Student: What chemical problem does this site on 30S ribosomal protein S19 pose?

Tutor: It mixes tryptophan and tyrosine rings with charged side chains, many of them positive. A binder has to cover greasy surfaces while giving nearby polar groups suitable partners.

Student: The target sequence is: MQKFNQQLEIFSFCSPQEFKSFLVSLINVYLSGYKGLEGYAYTDKGDVKRYLKWLYKKDPEAFFVASLKNKTVGFVSGCRYWHDRIYGEIGELHEIVVDKSFQGQGIGKALHETMLSFLFKYHRIIGLWVGEKNKKAIKFYQDSGFKIVGQVGKWFRMIKEK

The starting minibinder is: MAFLRDKEFSEEQKRIVIEYAEEVISYWEDGDLDGSSEVLIAFAREVKRRGDENLYKAALAYFEERGQPHLLFEFIRLMGE

A model of the two together, with the target as the first chain:
């Protein structure tokens, strides 16, 4: 991350209008990042657009974008206002997505660290859902200290304590 | 649709699930996120009221088959409140 970070910018949106201005690029990042994992993602652009709007609306302050040379290359979305049946009020990590062409360069890790730092200001526990066949993401979260605590259908529930 | 052929769920359970879930999805596809949420909340309340664990499992199976992951996770959240 050190030399790569000299060009990487991570920021949050100043307004709903700014979010809307990035929407096309965010849709493209989402579709690119889930290539090969379509069973765990929306694949229709209309669904992706509605989903991104839902993510942003849930907690606009918990939405961060990664940019390289003014190109949107990734994003992370979460929520400070999430209820878990077992752990009560927690932070939720909804999505980390990096454009396929930019994966493997530490961008996902930087987005992940940004969101965890943000959510841990408000909660001691963070939860997420991940597809059972998304081996790369599962290992990434396990290396970050998340543990699998359950499963519904094809989705693992993972939890990390601060 | 594999859900309709699933013998683990009664015809009444399938009917209830489809009735609610398709209304949730209809609002979602129309871009009415608030309407979608309101029906999903009503669905969770009905499942809780009935106390029917198999109805809950049927709802989870249906949302997963319909390819609606955010609705699946929201429904799980609402059921845990």
């Amino acid at each position: 991350m050190q030399k790569f970070n000299q060009q990487l910018e991570i920021f949050s949106f100043c307004s709903p209008q700014e979010f809307k201005s990035f929407l096309v690029s965010l849709i493209n990042v989402y579709l690119s990042g889930y290539k090969g994992l379509e069973g765990y993602a929306y694949t229709d652009k209309g669904d992706v657009k509605r989903y991104l709007k839902w993510l942003y609306k849930k907690d606009p302050e918990a939405f961060f974008v990664a940019s390289l040379k003014n190109k949107t290359v990734g994003f992370v979305s979460g929520c400070r206002y999430w209820h878990d049946r077992i752990y009560g009020e927690i932070g939720e990590l909804h999505e980390i997505v990096v454009d396929k062409s930019f994966q493997g360069q530490g961008i996902g890790k930087a987005l992940h660290e940004t969101m965890l730092s943000f959510l841990f200001k408000y909660h001691r526990i963070i939860g997420l859902w991940v597809g059972e066949k998304n081996k790369k993401a599962i290992k990434f979260y396990q290396d970050s200290g998340f543990k699998i605590v359950g499963q519904v259908g094809k989705w693992f529930r993972m939890i990390k304590e601060k | 649709m594999a859900f309709l052929r699933d013998k683990e769920f009664s015809e009444e359970q399938k009917r209830i699930v489809i009735e609610y879930a398709e209304e949730v999805i209809s609002y979602w596809e129309d871009g009415d996120l608030d309407g979608s949420s309101e029906v999903l909340i009503a669905f969770a309340r009905e499942v809780k009221r009935r106390g029917d664990e198999n109805l809950y499992k049927a709802a989870l199976a249906y949302f997963e088959e319909r390819g609606q992951p955010h609705l699946l996770f929201e429904f799980i959240r609402l059921m845990g409140e």

How should I read the results?

Tutor: All structures and binding outcomes here are computational estimates, and none has been measured. Each mutant is compared with the working design, the best so far.

Student: What happens with W to Y at position 28, E to S at position 64 and F to Y at position 73?

Tutor: A large predicted loss. Originally, binder W28 lies against target R50, Y51 and W54, binder E64 hydrogen-bonds to the target's K154 backbone, and binder F73 meets target W129 and W155. The mutant cannot be placed reliably, and no single edit can be blamed.

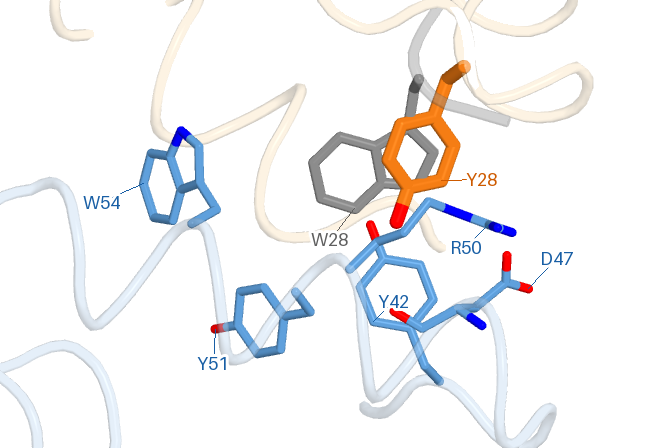
W to Y at position 28 beside target R50, Y51 and W54, with the old side chain gray, the new one orange and target residues blue. Dashes in these pictures mark polar contacts in a single prediction; the text counts only contacts that most of the models share.

Student: And H to S at position 70, in helix 4?

Tutor: That is computed to be unfavorable. Serine, like histidine, hydrogen-bonds to target Y42 and touches target Y51 and W54. The contacts don't explain the loss, though a ring may fill this aromatic space better.

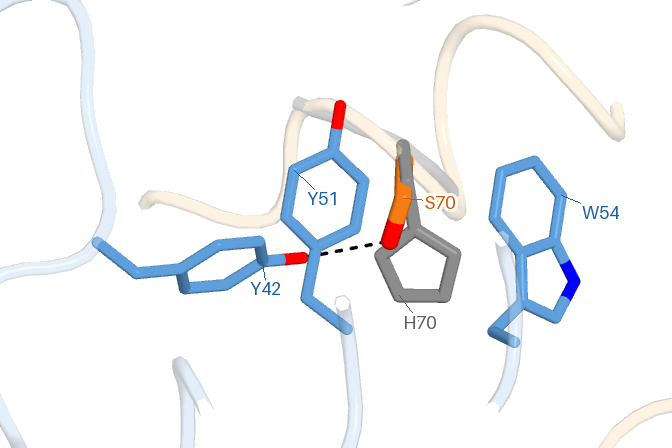
H to S at position 70, with target Y42, Y51 and W54.

Student: What about R to N at position 77, in the same helix?

Tutor: It is predicted to improve binding and becomes the working design. Arginine put a positive charge near target K58. Neutral asparagine stays against target W82 and hydrogen-bonds to the target's H83 backbone, although binder G80 loses its bond to that residue. Relief of repulsion plausibly contributes.

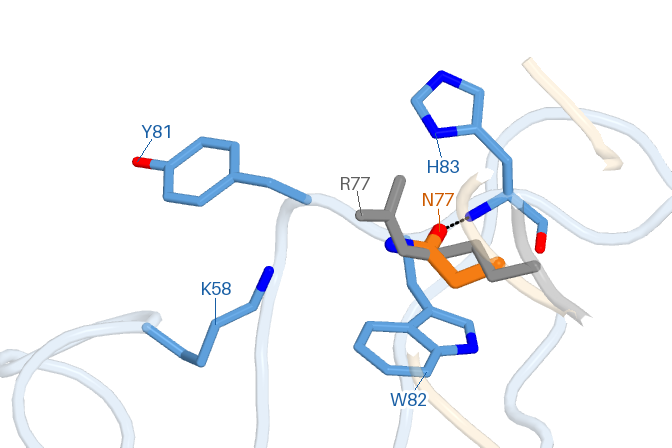
R to N at position 77, with target K58, W82 and H83.

Student: How does G to V at position 31, in a loop, fare?

Tutor: It is inferior by the score. Both residues only graze target R50, but binder L33 loses contact with target W54. A branched side chain may disturb a turn that suits flexible glycine.

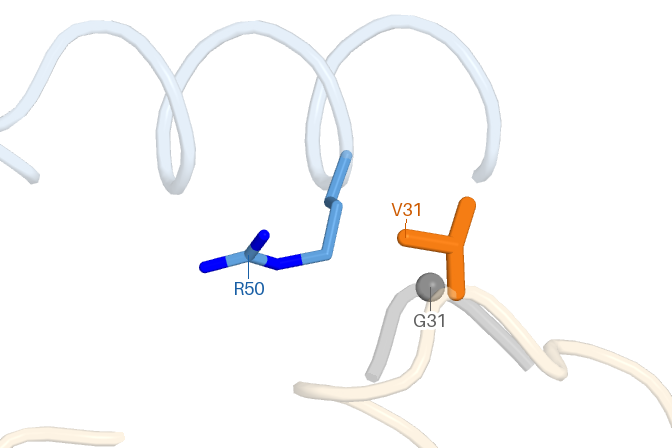
G to V at position 31, with target R50.

Student: And L to W at position 33, in helix 2?

Tutor: That is a poorer predicted binder. Leucine rests against target K53 and W54. Tryptophan keeps W54 but trades K53 for target K57, so the extra bulk seems to shift the contact without improving it.

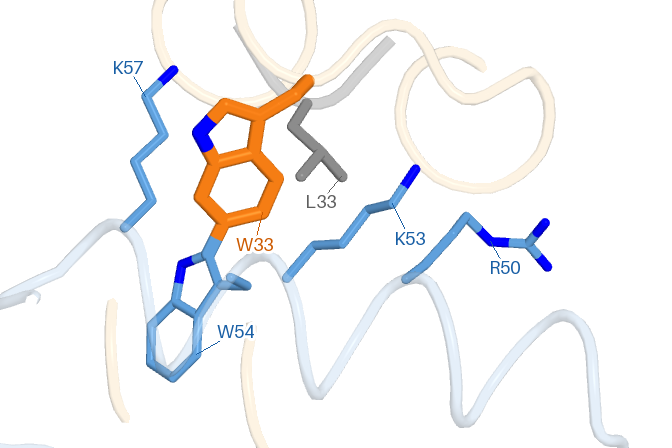
L to W at position 33, with target K53, W54 and K57.

Student: What of E to F at position 53, F to V at position 73 and I to L at position 76?

Tutor: Together they are predicted to impair binding severely. Binder E53 had a salt bridge to target R85, which phenylalanine cannot make, while binder F73 and I76 both touched target W129. No trustworthy complex emerges, and the edits' effects cannot be separated.

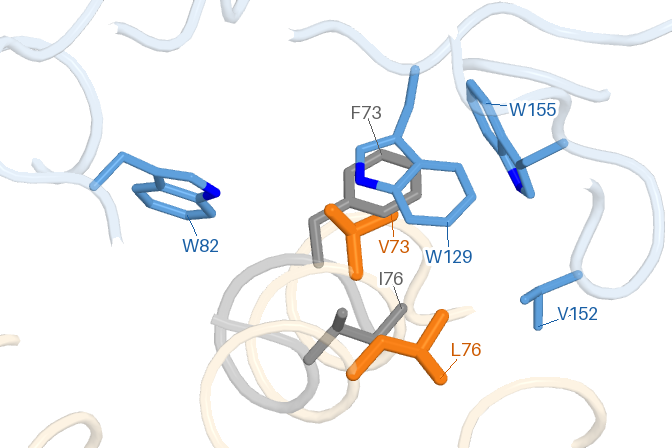
F to V at position 73 and I to L at position 76, with target W129, V152 and W155.

Student: And W to Q at position 28?

Tutor: A predicted loss. Glutamine gives up the contacts with target Y51 and W54 and the backbone hydrogen bond to target R50, which it now just brushes. Binder L33 also leaves W54. A flexible, polar side chain seems a poor substitute for a ring here.

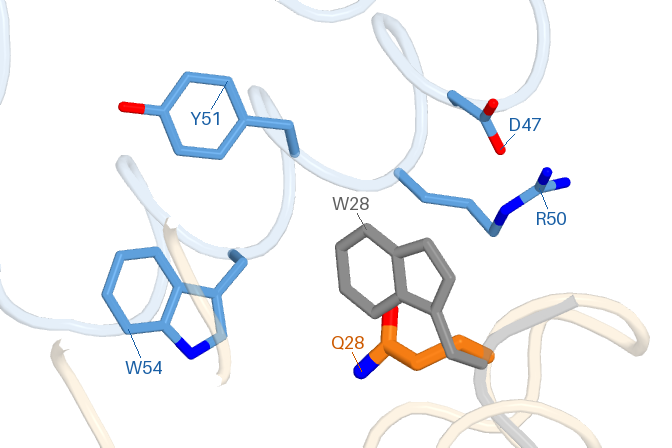
W to Q at position 28, with target R50, Y51 and W54.

Student: How about F to M at position 73?

Tutor: The edit is computed to be unfavorable. Methionine still reaches target W129 and W155, so the contacts leave this unexplained. Perhaps a flat, rigid phenyl ring fits those tryptophans better than a flexible chain.

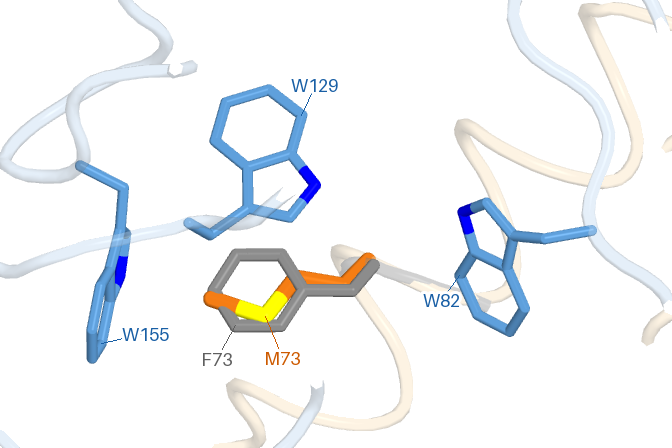
F to M at position 73, with target W129 and W155.

Student: And G to A at position 80, near the end of helix 4?

Tutor: This mutant is superior by the score and is carried forward. Glycine hardly reached target H83 and R85, whereas alanine nestles against both and against target D84. The methyl group probably fills a small gap, and alanine also generally stabilizes helices.

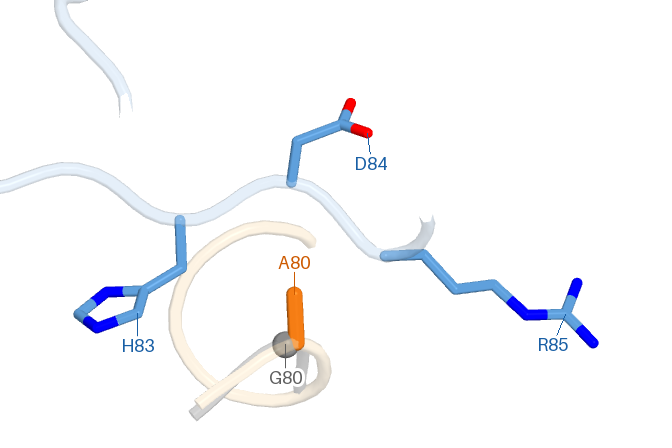
G to A at position 80, with target H83, D84 and R85.

Student: What does L to Y at position 33 do?

Tutor: It is predicted to impair binding. Tyrosine keeps target K53 but exchanges target W54 for R50, and binder W28 loses its backbone hydrogen bond to R50. Neither aromatic replacement holds both of leucine's partners, suggesting that the smaller side chain fits better.

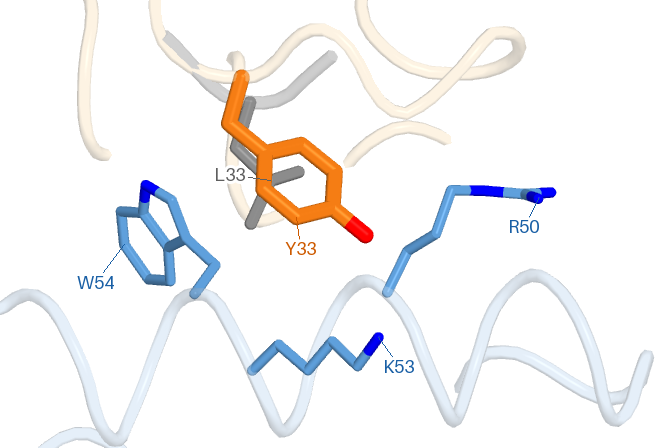
L to Y at position 33, with target R50, K53 and W54.

Student: What about W to F at position 28, P to K at position 69 and E to S at position 81?

Tutor: A predicted gain, and all three enter the working design. Binder P69 simply leaned on target Y42 and W155. Lysine keeps those, adds target Y51, forms a salt bridge with target E95, and hydrogen-bonds to target Y30, Y34 and the Y40 backbone. Its own backbone bonds to Y42. Binder F28 retains target R50 and Y51 but loses W54, and binder S81 still touches target H83.

Student: Is the lysine responsible?

Tutor: Possibly, since its long hydrocarbon stem suits the rings and its charged tip finds oxygen partners. But no mutant tests it alone.

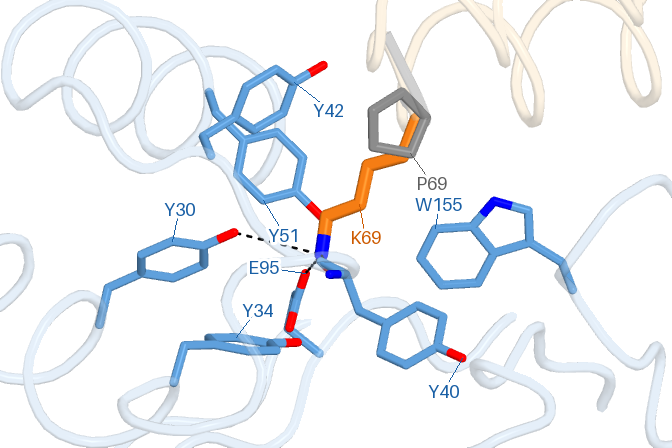
P to K at position 69, with target Y30, Y34, Y42 and E95.

Student: And G to R at position 67, in a loop?

Tutor: The prediction is essentially unchanged, so glycine stays. It only skimmed target Y42. Arginine hydrogen-bonds to the backbone of target E38 and A41 but brings positive charge near target K154, and these effects may cancel.

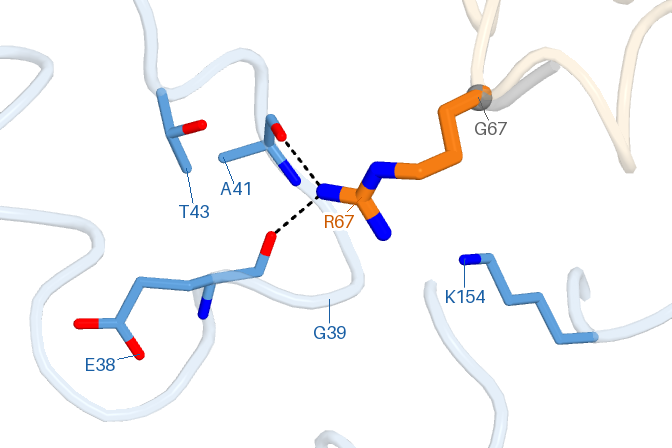
G to R at position 67, with target E38, A41 and K154.

Student: What about E to Q at position 29, in helix 1?

Tutor: It is about level by the score and is not kept. Glutamate has only glancing contact with target R50, as glutamine does with target D47 and R50. Charge seems to matter little at this edge.

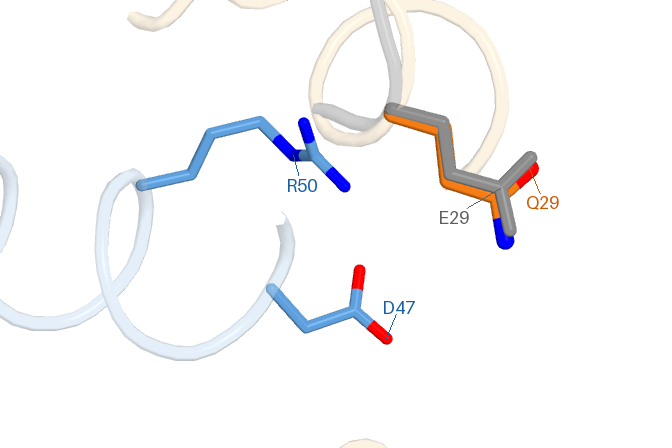
E to Q at position 29, with target D47 and R50.

Student: And E to V at position 64, in helix 3?

Tutor: It is computed to be neutral, so glutamate remains. Valine still touches target G153 but drops the hydrogen bond to the target's K154 backbone. Elsewhere, binder Q68 gains a bond to target Y42 and binder I76 leaves target V152. The glutamate's bond appears dispensable, or is compensated.

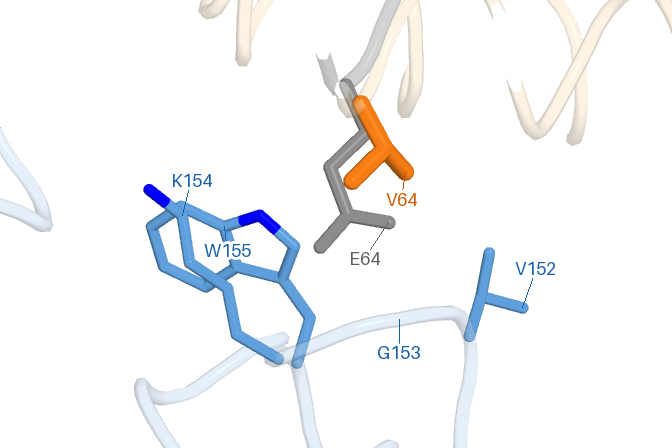
E to V at position 64, with target G153 and K154.

Student: How do E to Q at position 64, L to Y at position 72 and N to P at position 77 fare?

Tutor: The mutant is a far poorer predicted binder. Binder Y72 sits closer to target V152 and W155 than leucine did and hydrogen-bonds to the V152 backbone. However, binder Q64 loses the bond to target K154, and binder P77 loses asparagine's bonds to target H83. Binder L60 also leaves V152, and binder E74 leaves target W82. Proline may distort helix 4, but its effect is not isolated.

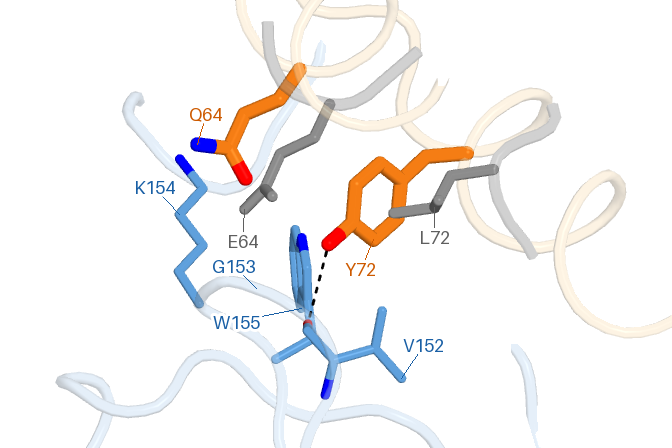
E to Q at position 64 and L to Y at position 72, with target V152, K154 and W155.

Student: Which design is best overall?

Tutor: The one combining W to F at position 28, P to K at position 69, R to N at position 77, G to A at position 80 and E to S at position 81. It is a far better predicted binder than the start, with a confidently modelled interface.

Its sequence is: MAFLRDKEFSEEQKRIVIEYAEEVISYFEDGDLDGSSEVLIAFAREVKRRGDENLYKAALAYFEERGQKHLLFEFINLMAS

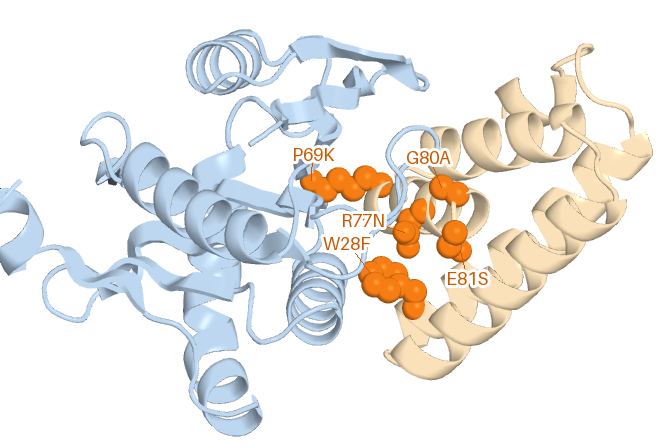
The final complex, with the target pale blue, the binder pale orange and side chains that differ from the start as orange spheres.

Student: So what does this target want from a binder?

Tutor: The predictions favor an interface carried mainly by helix 4. That means histidine at position 70 by target Y42, Y51 and W54, phenylalanine at 73 against target W129 and W155, neutral asparagine at 77 bonding to target H83, and alanine at 80. Lysine at 69 reaches target E95 and the tyrosines, though its benefit is seen only alongside other edits.

Outside that helix, they favor tryptophan or phenylalanine at 28 against target R50 and Y51, glycine at 31, and leucine at 33 against target K53 and W54. Binder D34 and E74 pair with target K57 and K58 respectively, but neither is varied. Positions 29, 64 and 67 each tolerate the single edit tried.

The predictions argue against replacing the rings at 28, 70 or 73 with non-aromatic side chains, adding bulk at 31 or 33, and putting positive charge near target K58. Proline within helix 4 at position 77 is also suspect.